Researcher: A tryptophan sits on a helix in this site, among arginines and aliphatic side chains. The target is a peptidase M1 leukotriene A4 hydrolase/aminopeptidase C-terminal domain-containing protein from Euteleostomi, possibly just one domain of it.

Target sequence: MALDRELKRSRERKRRIDGDRQIEVRHRWCELVVKHKYAQAYGDVEHFLIHDQAMGVYLYGELMVQEDSRQQALARRCLSLVQNEMDQSARRVVEEMVL

Starting minibinder, 69 residues: MSLENAFNIIVQGKDEETKKKMKKKFEELKKLKPKEFRKEFLDLARKYFDDEDAETIADILLFFFENEQ

Predicted structure:
């Protein structure tokens, strides 16, 4: 009983760590894509901004500071798609960078 | 996204001779265990990217490599 419960808790911690790692790796991938202007992967950036909005705030900043018109258009498009669903604090920060 | 797609994206800016060399090595490295894969891929990436990018790329590709085992 106690051993089984401890094994279950260990598996739950591992699954949570793996999920957090996956989000972090996708974020680092998107940063690499933006930095190197890998346009074939801008769909990954869009998907991340739409589906991982908490971590996406930093990526909006990266898209705007590149001073690249395609990346700035991507940021504005993604914001328009999610702005009504964003946390208000995050929305305000992103709007100040993008609009 | 897959390991192969990520590799193809990071090499897209290289000339065709470089892409072929990197792809050939990449196919050899995919046969290794994860720790050896990361080490050998990092060595490959350092030839074509600065150290920070090479480390980041190696970490990203290792993650996809492990998930596809």
């Amino acid at each position: 009983m106690a051993l089984d419960r401890e094994l279950k808790r260990s598996r739950e911690r591992k699954r949570r760590i793996d999920g957090d790692r996956q989000i972090e790796v996708r974020h680092r991938w998107c940063e690499l894509v933006v930095k190197h202007k890998y346009a074939q992967a801008y769909g990954d950036v869009e998907h991340f901004l739409i589906h991982d909005q908490a971590m996406g705030v930093y990526l909006y900043g990266e898209l705007m500071v590149q001073e690249d018109s395609r990346q700035q258009a991507l940021a504005r498009r993604c914001l328009s798609l999610v702005q009504n669903e964003m946390d208000q604090s995050a929305r305000r920060v992103v709007e100040e960078m993008v609009l | 996204m897959s390991l192969e797609n990520a590799f193809n994206i990071i090499v897209q800016g290289k000339d065709e001779e470089t892409k072929k060399k990197m792809k050939k090595k990449f196919e050899e490295l995919k046969k290794l265990k994860p720790k050896e894969f990361r080490k050998e891929f990092l060595d490959l990436a350092r030839k074509y990217f600065d150290d920070e990018d090479a480390e980041t790329i190696a970490d990203i590709l290792l993650f996809f490599f492990e998930n596809e085992q």

Modeller: That is target Trp29, and binder helices 1 and 4 both lie against it. Residues we name from 18 to 44 are the target's; all others are the binder's. Every structure and outcome here is computed, with nothing measured. Each step is compared with the baseline, the best design so far.

Researcher: What happens with alanine 6 to glutamate, phenylalanine 49 to leucine, aspartate 50 to histidine and aspartate 53 to threonine?

Modeller: Predicted affinity is much lower. The binder docks differently: position 53 abandons target Lys35 and His36 for Gln22 and Val25, and position 6 leaves Trp29. Removing both aspartates near Lys35 may loosen that end.

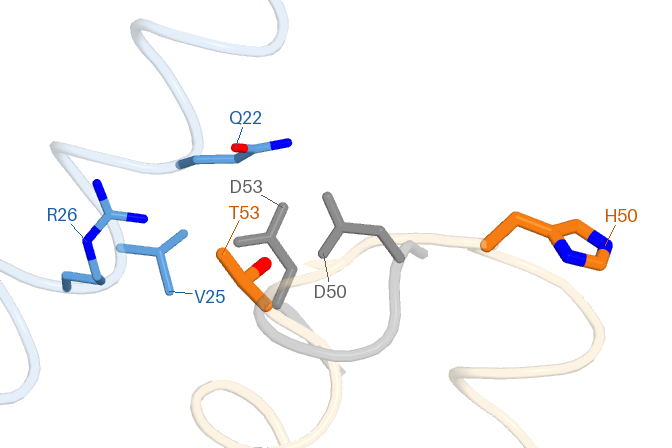
Aspartate 53 to threonine and aspartate 50 to histidine near target Gln22, Val25 and Arg26, old binder overlaid on the new pose, with old side chains gray, new ones orange and target residues blue. Here and below, any dashes link polar atoms that lie close in one sampled model; the text goes by what most predictions agree on, which may be fewer bonds.

Researcher: And methionine 1 to glutamate, isoleucine 10 to threonine, threonine 56 to serine and phenylalanine 63 to serine?

Modeller: These are predicted to weaken binding. Thr10 keeps its contacts and Ser56 hydrogen-bonds to target Arg28. However, Glu1 trades Trp29 packing for likely repulsion from Asp44, and little Ser63 reaches only Val25, losing Arg21 and Gln22.

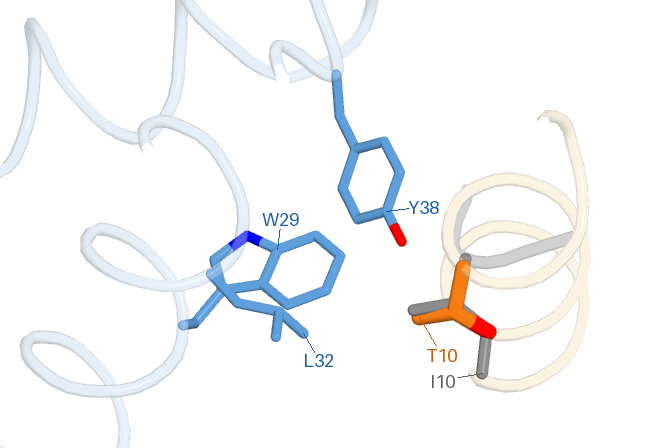
Isoleucine 10 to threonine, with target Trp29, Leu32 and Tyr38.

Researcher: On helix 4, aspartate 53 to methionine, isoleucine 57 to methionine, isoleucine 60 to phenylalanine and phenylalanine 63 to leucine?

Modeller: Expect a far weaker binder. No reliable pose emerges, so the new contacts are unknown. The original side chains span the target helix from Arg21 to His36, so much of the interface changes at once.

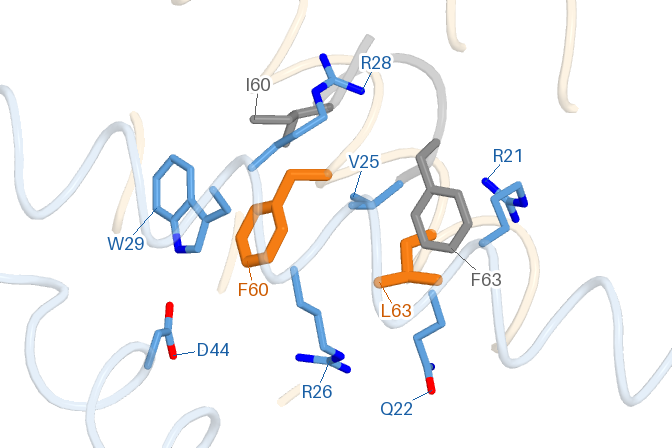
Isoleucine 60 to phenylalanine and phenylalanine 63 to leucine, with target Arg21, Val25, Arg28 and Trp29.

Researcher: What about alanine 6 to proline, isoleucine 9 to tryptophan, isoleucine 57 to tyrosine and aspartate 59 to glutamate?

Modeller: The set is predicted to be severely damaging, and the binder's placement is uncertain. Proline may disturb helix 1, and large rings may not fit where Ile9 meets target Trp29 and Ile57 meets Leu32.

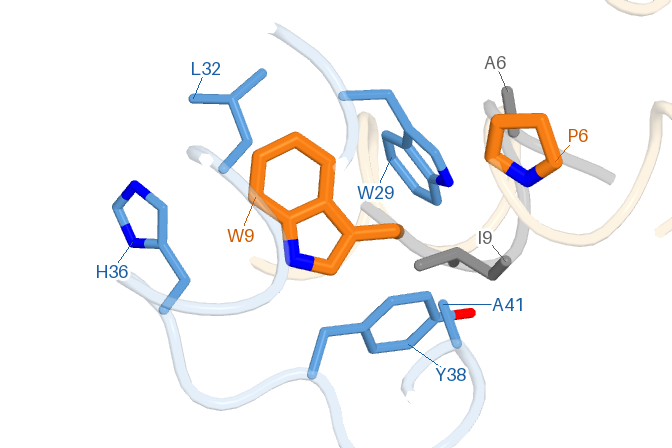
Isoleucine 9 to tryptophan and alanine 6 to proline, with target Trp29, Tyr38 and Ala41.

Researcher: Threonine 56 to glutamine, aspartate 59 to serine, isoleucine 60 to glutamine and phenylalanine 63 to tryptophan?

Modeller: Predicted affinity falls sharply. Gln56 reaches target Leu32, but Ser59 loses the Arg28 salt bridge and Trp63 loses Arg21. Gln60 leaves Val25 and puts a polar amide against Trp29 and Leu32, probably a poor match for that greasy surface.

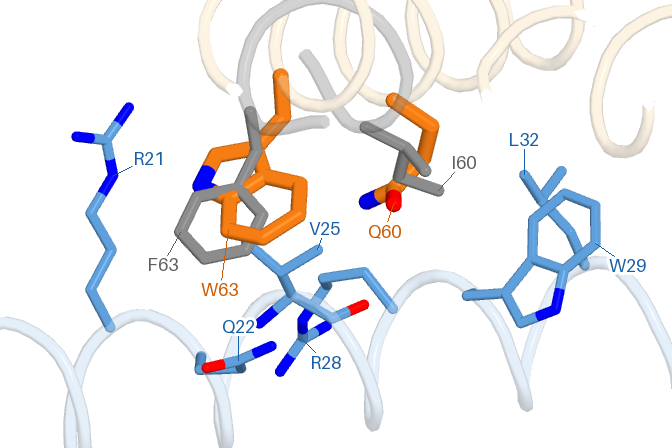
Isoleucine 60 to glutamine and phenylalanine 63 to tryptophan, with target Arg21, Val25, Trp29 and Leu32.

Researcher: How about methionine 1 to leucine, isoleucine 9 to valine, aspartate 50 to tryptophan and aspartate 59 to asparagine?

Modeller: This is expected to be a much weaker binder, with no dependable pose to interpret. In general, valine fills less space than isoleucine, and neutral asparagine cannot form Asp59's salt bridge with target Arg28.

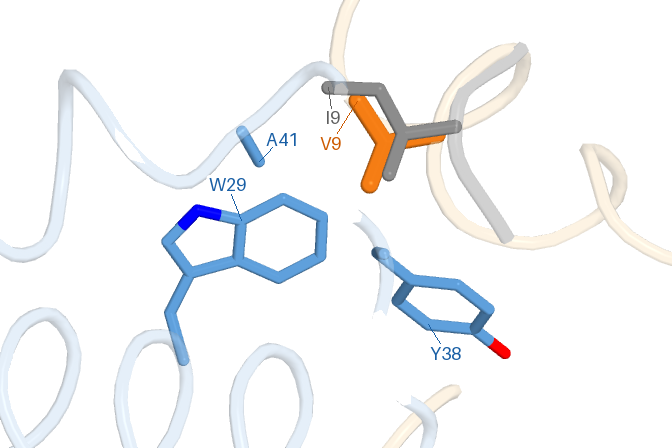
Isoleucine 9 to valine, overlaid on the earlier pose, with target Trp29, Tyr38 and Ala41.

Researcher: Take glutamine 12 to asparagine, phenylalanine 49 to isoleucine, aspartate 53 to serine and phenylalanine 63 to tyrosine.

Modeller: They are predicted to be tolerated, without a gain, so the baseline stays. Ser53 hydrogen-bonds to target Lys35 and His36, Ile49 meets His36, and positions 12 and 63 keep their partners. As the pose shifts, Ala6 and Ile10 leave Trp29, perhaps offset by new contacts from Met1.

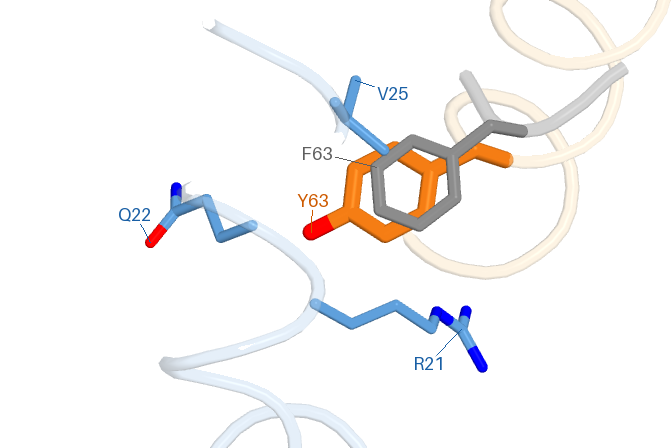
Phenylalanine 63 to tyrosine, old binder overlaid on the new pose, with target Arg21, Gln22 and Val25.

Researcher: And alanine 6 to methionine, glutamine 12 to asparagine, phenylalanine 49 to arginine and aspartate 53 to threonine?

Modeller: Predicted affinity is about unchanged, and the starting design remains the baseline. Met6 rests on target Trp29, while Asn12, Arg49 and Thr53 all engage His36. The pose shifts and Ile10 loses its contacts. Thr53 also appears in the first step, so its effect seems to depend on the accompanying swaps.

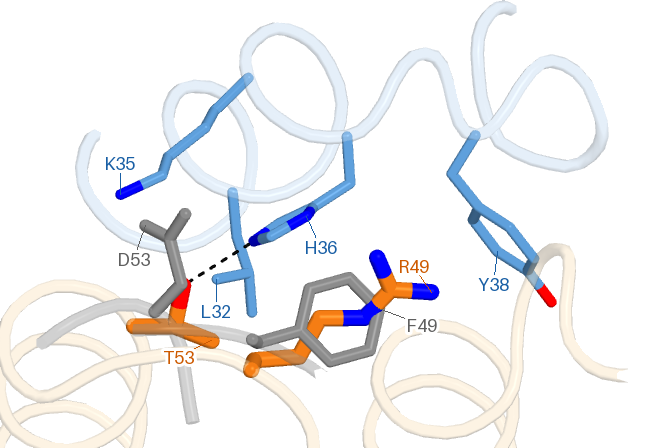
Aspartate 53 to threonine and phenylalanine 49 to arginine, with target Lys35, His36 and Tyr38.

Researcher: Isoleucine 9 to methionine, glutamine 12 to glutamate, aspartate 59 to glycine and phenylalanine 63 to tyrosine?

Modeller: Together they are predicted to weaken binding greatly. Positions 9 and 12 both let go of target Tyr38, though Glu12 hydrogen-bonds to Gln40. Gly59 gives up the Arg28 salt bridge and may destabilize helix 4. Tyr63 keeps the phenylalanine's contacts.

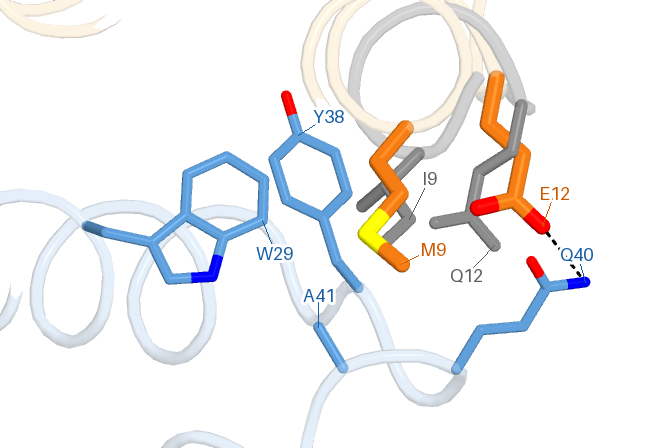
Isoleucine 9 to methionine and glutamine 12 to glutamate, with target Trp29, Tyr38, Gln40 and Ala41.

Researcher: What of isoleucine 9 to tyrosine, glutamine 12 to isoleucine, phenylalanine 49 to leucine and phenylalanine 63 to glutamate?

Modeller: Predicted affinity is far lower, and the docking is too uncertain to say why. Three swaps alter residues beside target Tyr38, and the fourth replaces a ring lying on Val25 with a charge.

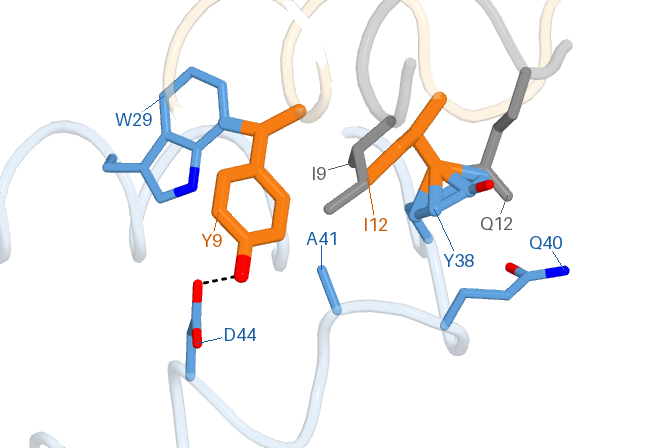
Isoleucine 9 to tyrosine and glutamine 12 to isoleucine, with target Trp29, Tyr38, Gln40 and Ala41.

Researcher: Leucine 61 to phenylalanine, phenylalanine 63 to tyrosine, phenylalanine 64 to tryptophan and phenylalanine 65 to histidine?

Modeller: This is expected to be a stronger binder, and all four swaps enter the baseline. Trp64 packs against target Val25 and Trp29, where phenylalanine made no lasting contact. Tyr63 keeps its partners, and positions 61 and 65 stay off the target. Ile10 exchanges its backbone hydrogen bond to Tyr38 for packing. The larger ring at 64 plausibly helps by covering more hydrophobic surface, but no step isolates it.

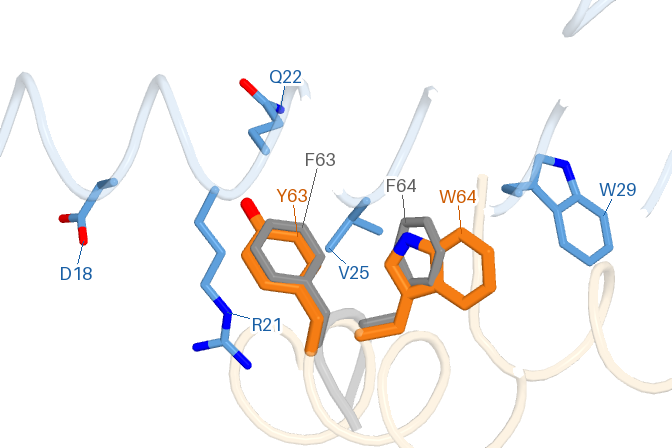
Phenylalanine 63 to tyrosine and phenylalanine 64 to tryptophan, with target Arg21, Gln22, Val25 and Trp29.

Researcher: From there, isoleucine 9 to leucine, aspartate 59 to tyrosine, isoleucine 60 to phenylalanine and glutamate 66 to tryptophan?

Modeller: That combination is predicted to be highly damaging. Asp59 and Glu66 paired with target Arg28 and Arg21, and both salt bridges vanish. Phe60 also leaves Arg28. Leu9 moves from Ala41 toward Leu32, Val33 and His36, while Ile10 loses its packing. Extra hydrophobic bulk apparently fails to compensate.

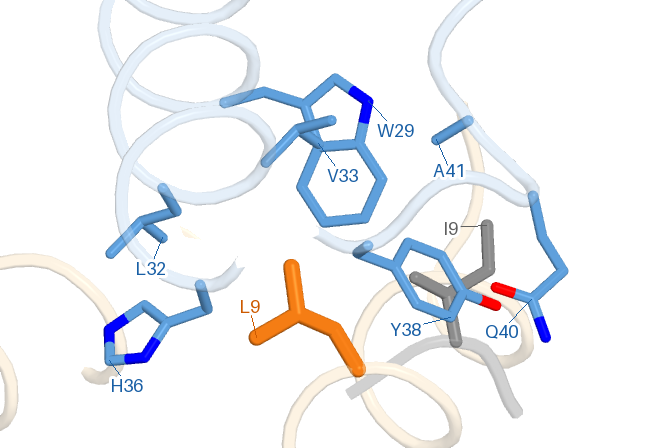
Isoleucine 9 to leucine, with target Trp29, Leu32, Val33, His36 and Tyr38.

Researcher: Isoleucine 9 to tyrosine, aspartate 53 to glutamate, aspartate 59 to serine and tyrosine 63 to phenylalanine?

Modeller: Predicted affinity is lower. Glu53 keeps the bonds to target Lys35 and His36 but leaves Leu32, and Phe63 preserves the tyrosine's contacts. The likelier costs are Tyr9 exchanging Tyr38 for Gln40 and Ser59 losing Arg28.

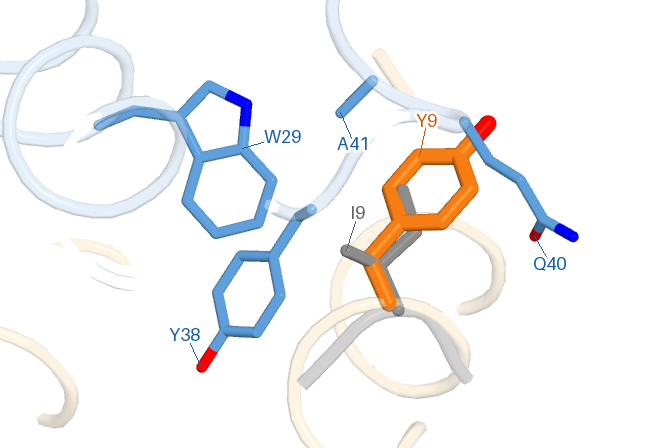
Isoleucine 9 to tyrosine, with target Trp29, Tyr38, Gln40 and Ala41.

Researcher: What about isoleucine 9 to leucine, isoleucine 10 to phenylalanine, glutamine 12 to histidine and tyrosine 63 to tryptophan?

Modeller: They are predicted to weaken binding substantially. His12 stays on target Tyr38, but Leu9 leaves Ala41, Phe10 loses Trp29 and Tyr38, and Trp63 loses Arg21. Unchanged Ile60 and Trp64 also shed contacts, suggesting that the larger rings upset how both helices sit.

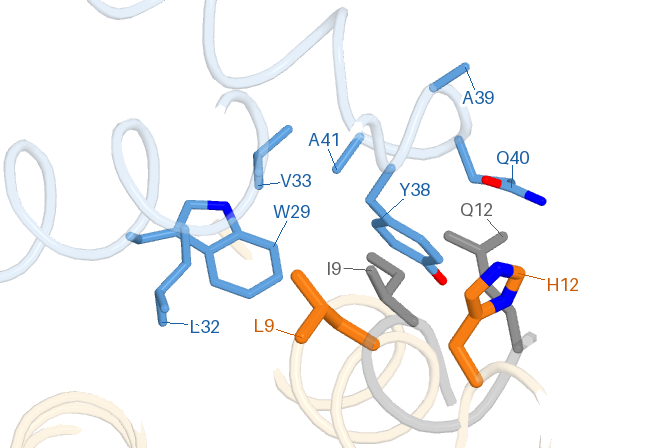
Isoleucine 9 to leucine and glutamine 12 to histidine, with target Trp29, Leu32, Val33 and Tyr38.

Researcher: Glycine 13 to asparagine, glutamate 17 to lysine, isoleucine 60 to leucine and asparagine 67 to glutamine?

Modeller: These are predicted to be advantageous, and they all join the baseline. Leu60 covers target Val25, Arg28 and Trp29 as isoleucine did, Asn13 grazes His36 and Tyr38, and Lys17 and Gln67 make no lasting contact. Ile10 regains its backbone hydrogen bond to Tyr38, while Ala6 leaves Trp29 and Tyr63 leaves Gln22. These modest changes don't clearly explain the gain.

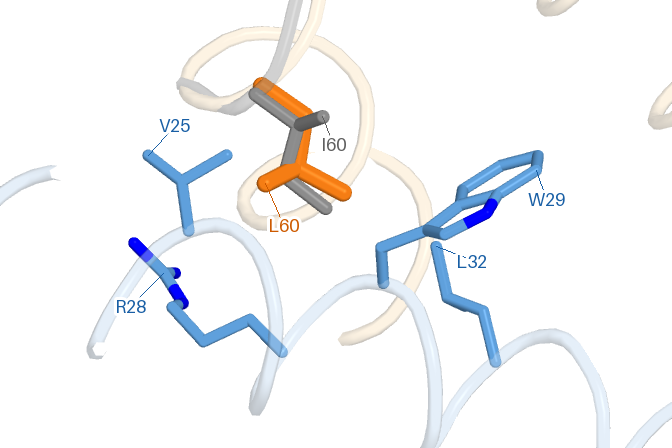
Isoleucine 60 to leucine, with target Val25, Arg28, Trp29 and Leu32.

Researcher: Isoleucine 10 to tryptophan, asparagine 13 to glycine, aspartate 50 to tyrosine and leucine 60 to alanine?

Modeller: Expect a far weaker binder. Ala60 only brushes target Val25, probably leaving a gap over Arg28 and Trp29. Trp10 loses Trp29 and the hydrogen bond to Tyr38, and Tyr50 forfeits the salt bridge that Asp50 makes with Lys35 in this baseline.

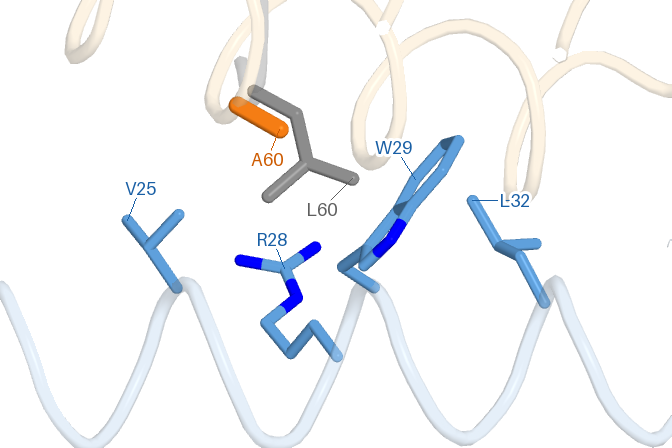
Leucine 60 to alanine, with target Val25, Arg28, Trp29 and Leu32.

Researcher: And methionine 1 to isoleucine, asparagine 13 to valine, aspartate 50 to glutamine and leucine 60 to methionine?

Modeller: Predicted affinity drops steeply, and no trustworthy pose shows the cause. Gln50 lacks the charge to pair with target Lys35, and the swaps at 1 and 60 reshape side chains that rested on Trp29.

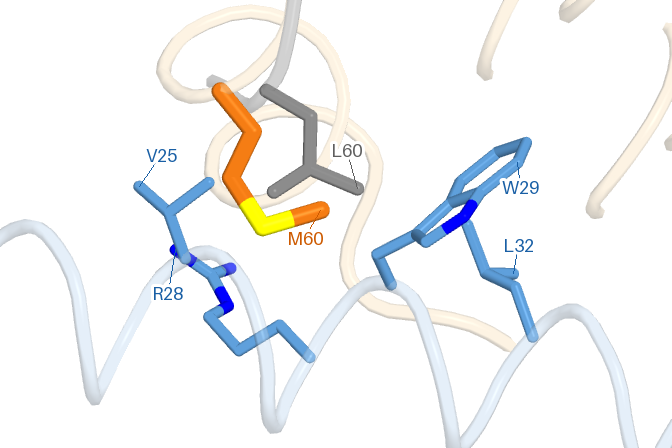
Leucine 60 to methionine, overlaid on the earlier pose, with target Val25, Arg28, Trp29 and Leu32.

Researcher: Which design comes out best?

Modeller: The one carrying Phe61, Tyr63, Trp64 and His65, plus Asn13, Lys17, Leu60 and Gln67. It is expected to be a much stronger binder than the start, and its interface is confidently predicted.

Final sequence: MSLENAFNIIVQNKDEKTKKKMKKKFEELKKLKPKEFRKEFLDLARKYFDDEDAETIADLFLYWHEQEQ

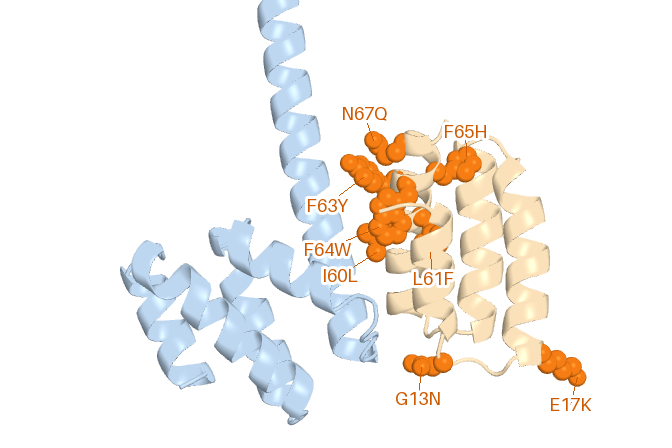
The final complex, target pale blue and binder pale orange, with side chains that differ from the start as orange spheres.

Researcher: So what does this target want from a binder?

Modeller: The predictions favor close hydrophobic packing on target Val25, Trp29 and Leu32, from Met1, Ile9, Ile10, Ile57, Leu60 and Trp64. Ile9, Ile10 and Gln12 also hold Tyr38, and tyrosine or phenylalanine suits position 63 against Arg21 and Val25. Around that patch, they favor acids facing the target's positive charges: Asp59 for Arg28, helped by Thr56, Glu66 for Arg21, and Asp50 and Asp53 for Lys35. Position 53 can also take a small hydroxyl side chain that still bonds to His36.

Swaps always come in groups, so individual blame is inferred. Still, the predictions argue against replacing Ile9 or Asp59, putting large rings at 10, making position 60 tiny, polar or aromatic, and placing an acid near target Asp44.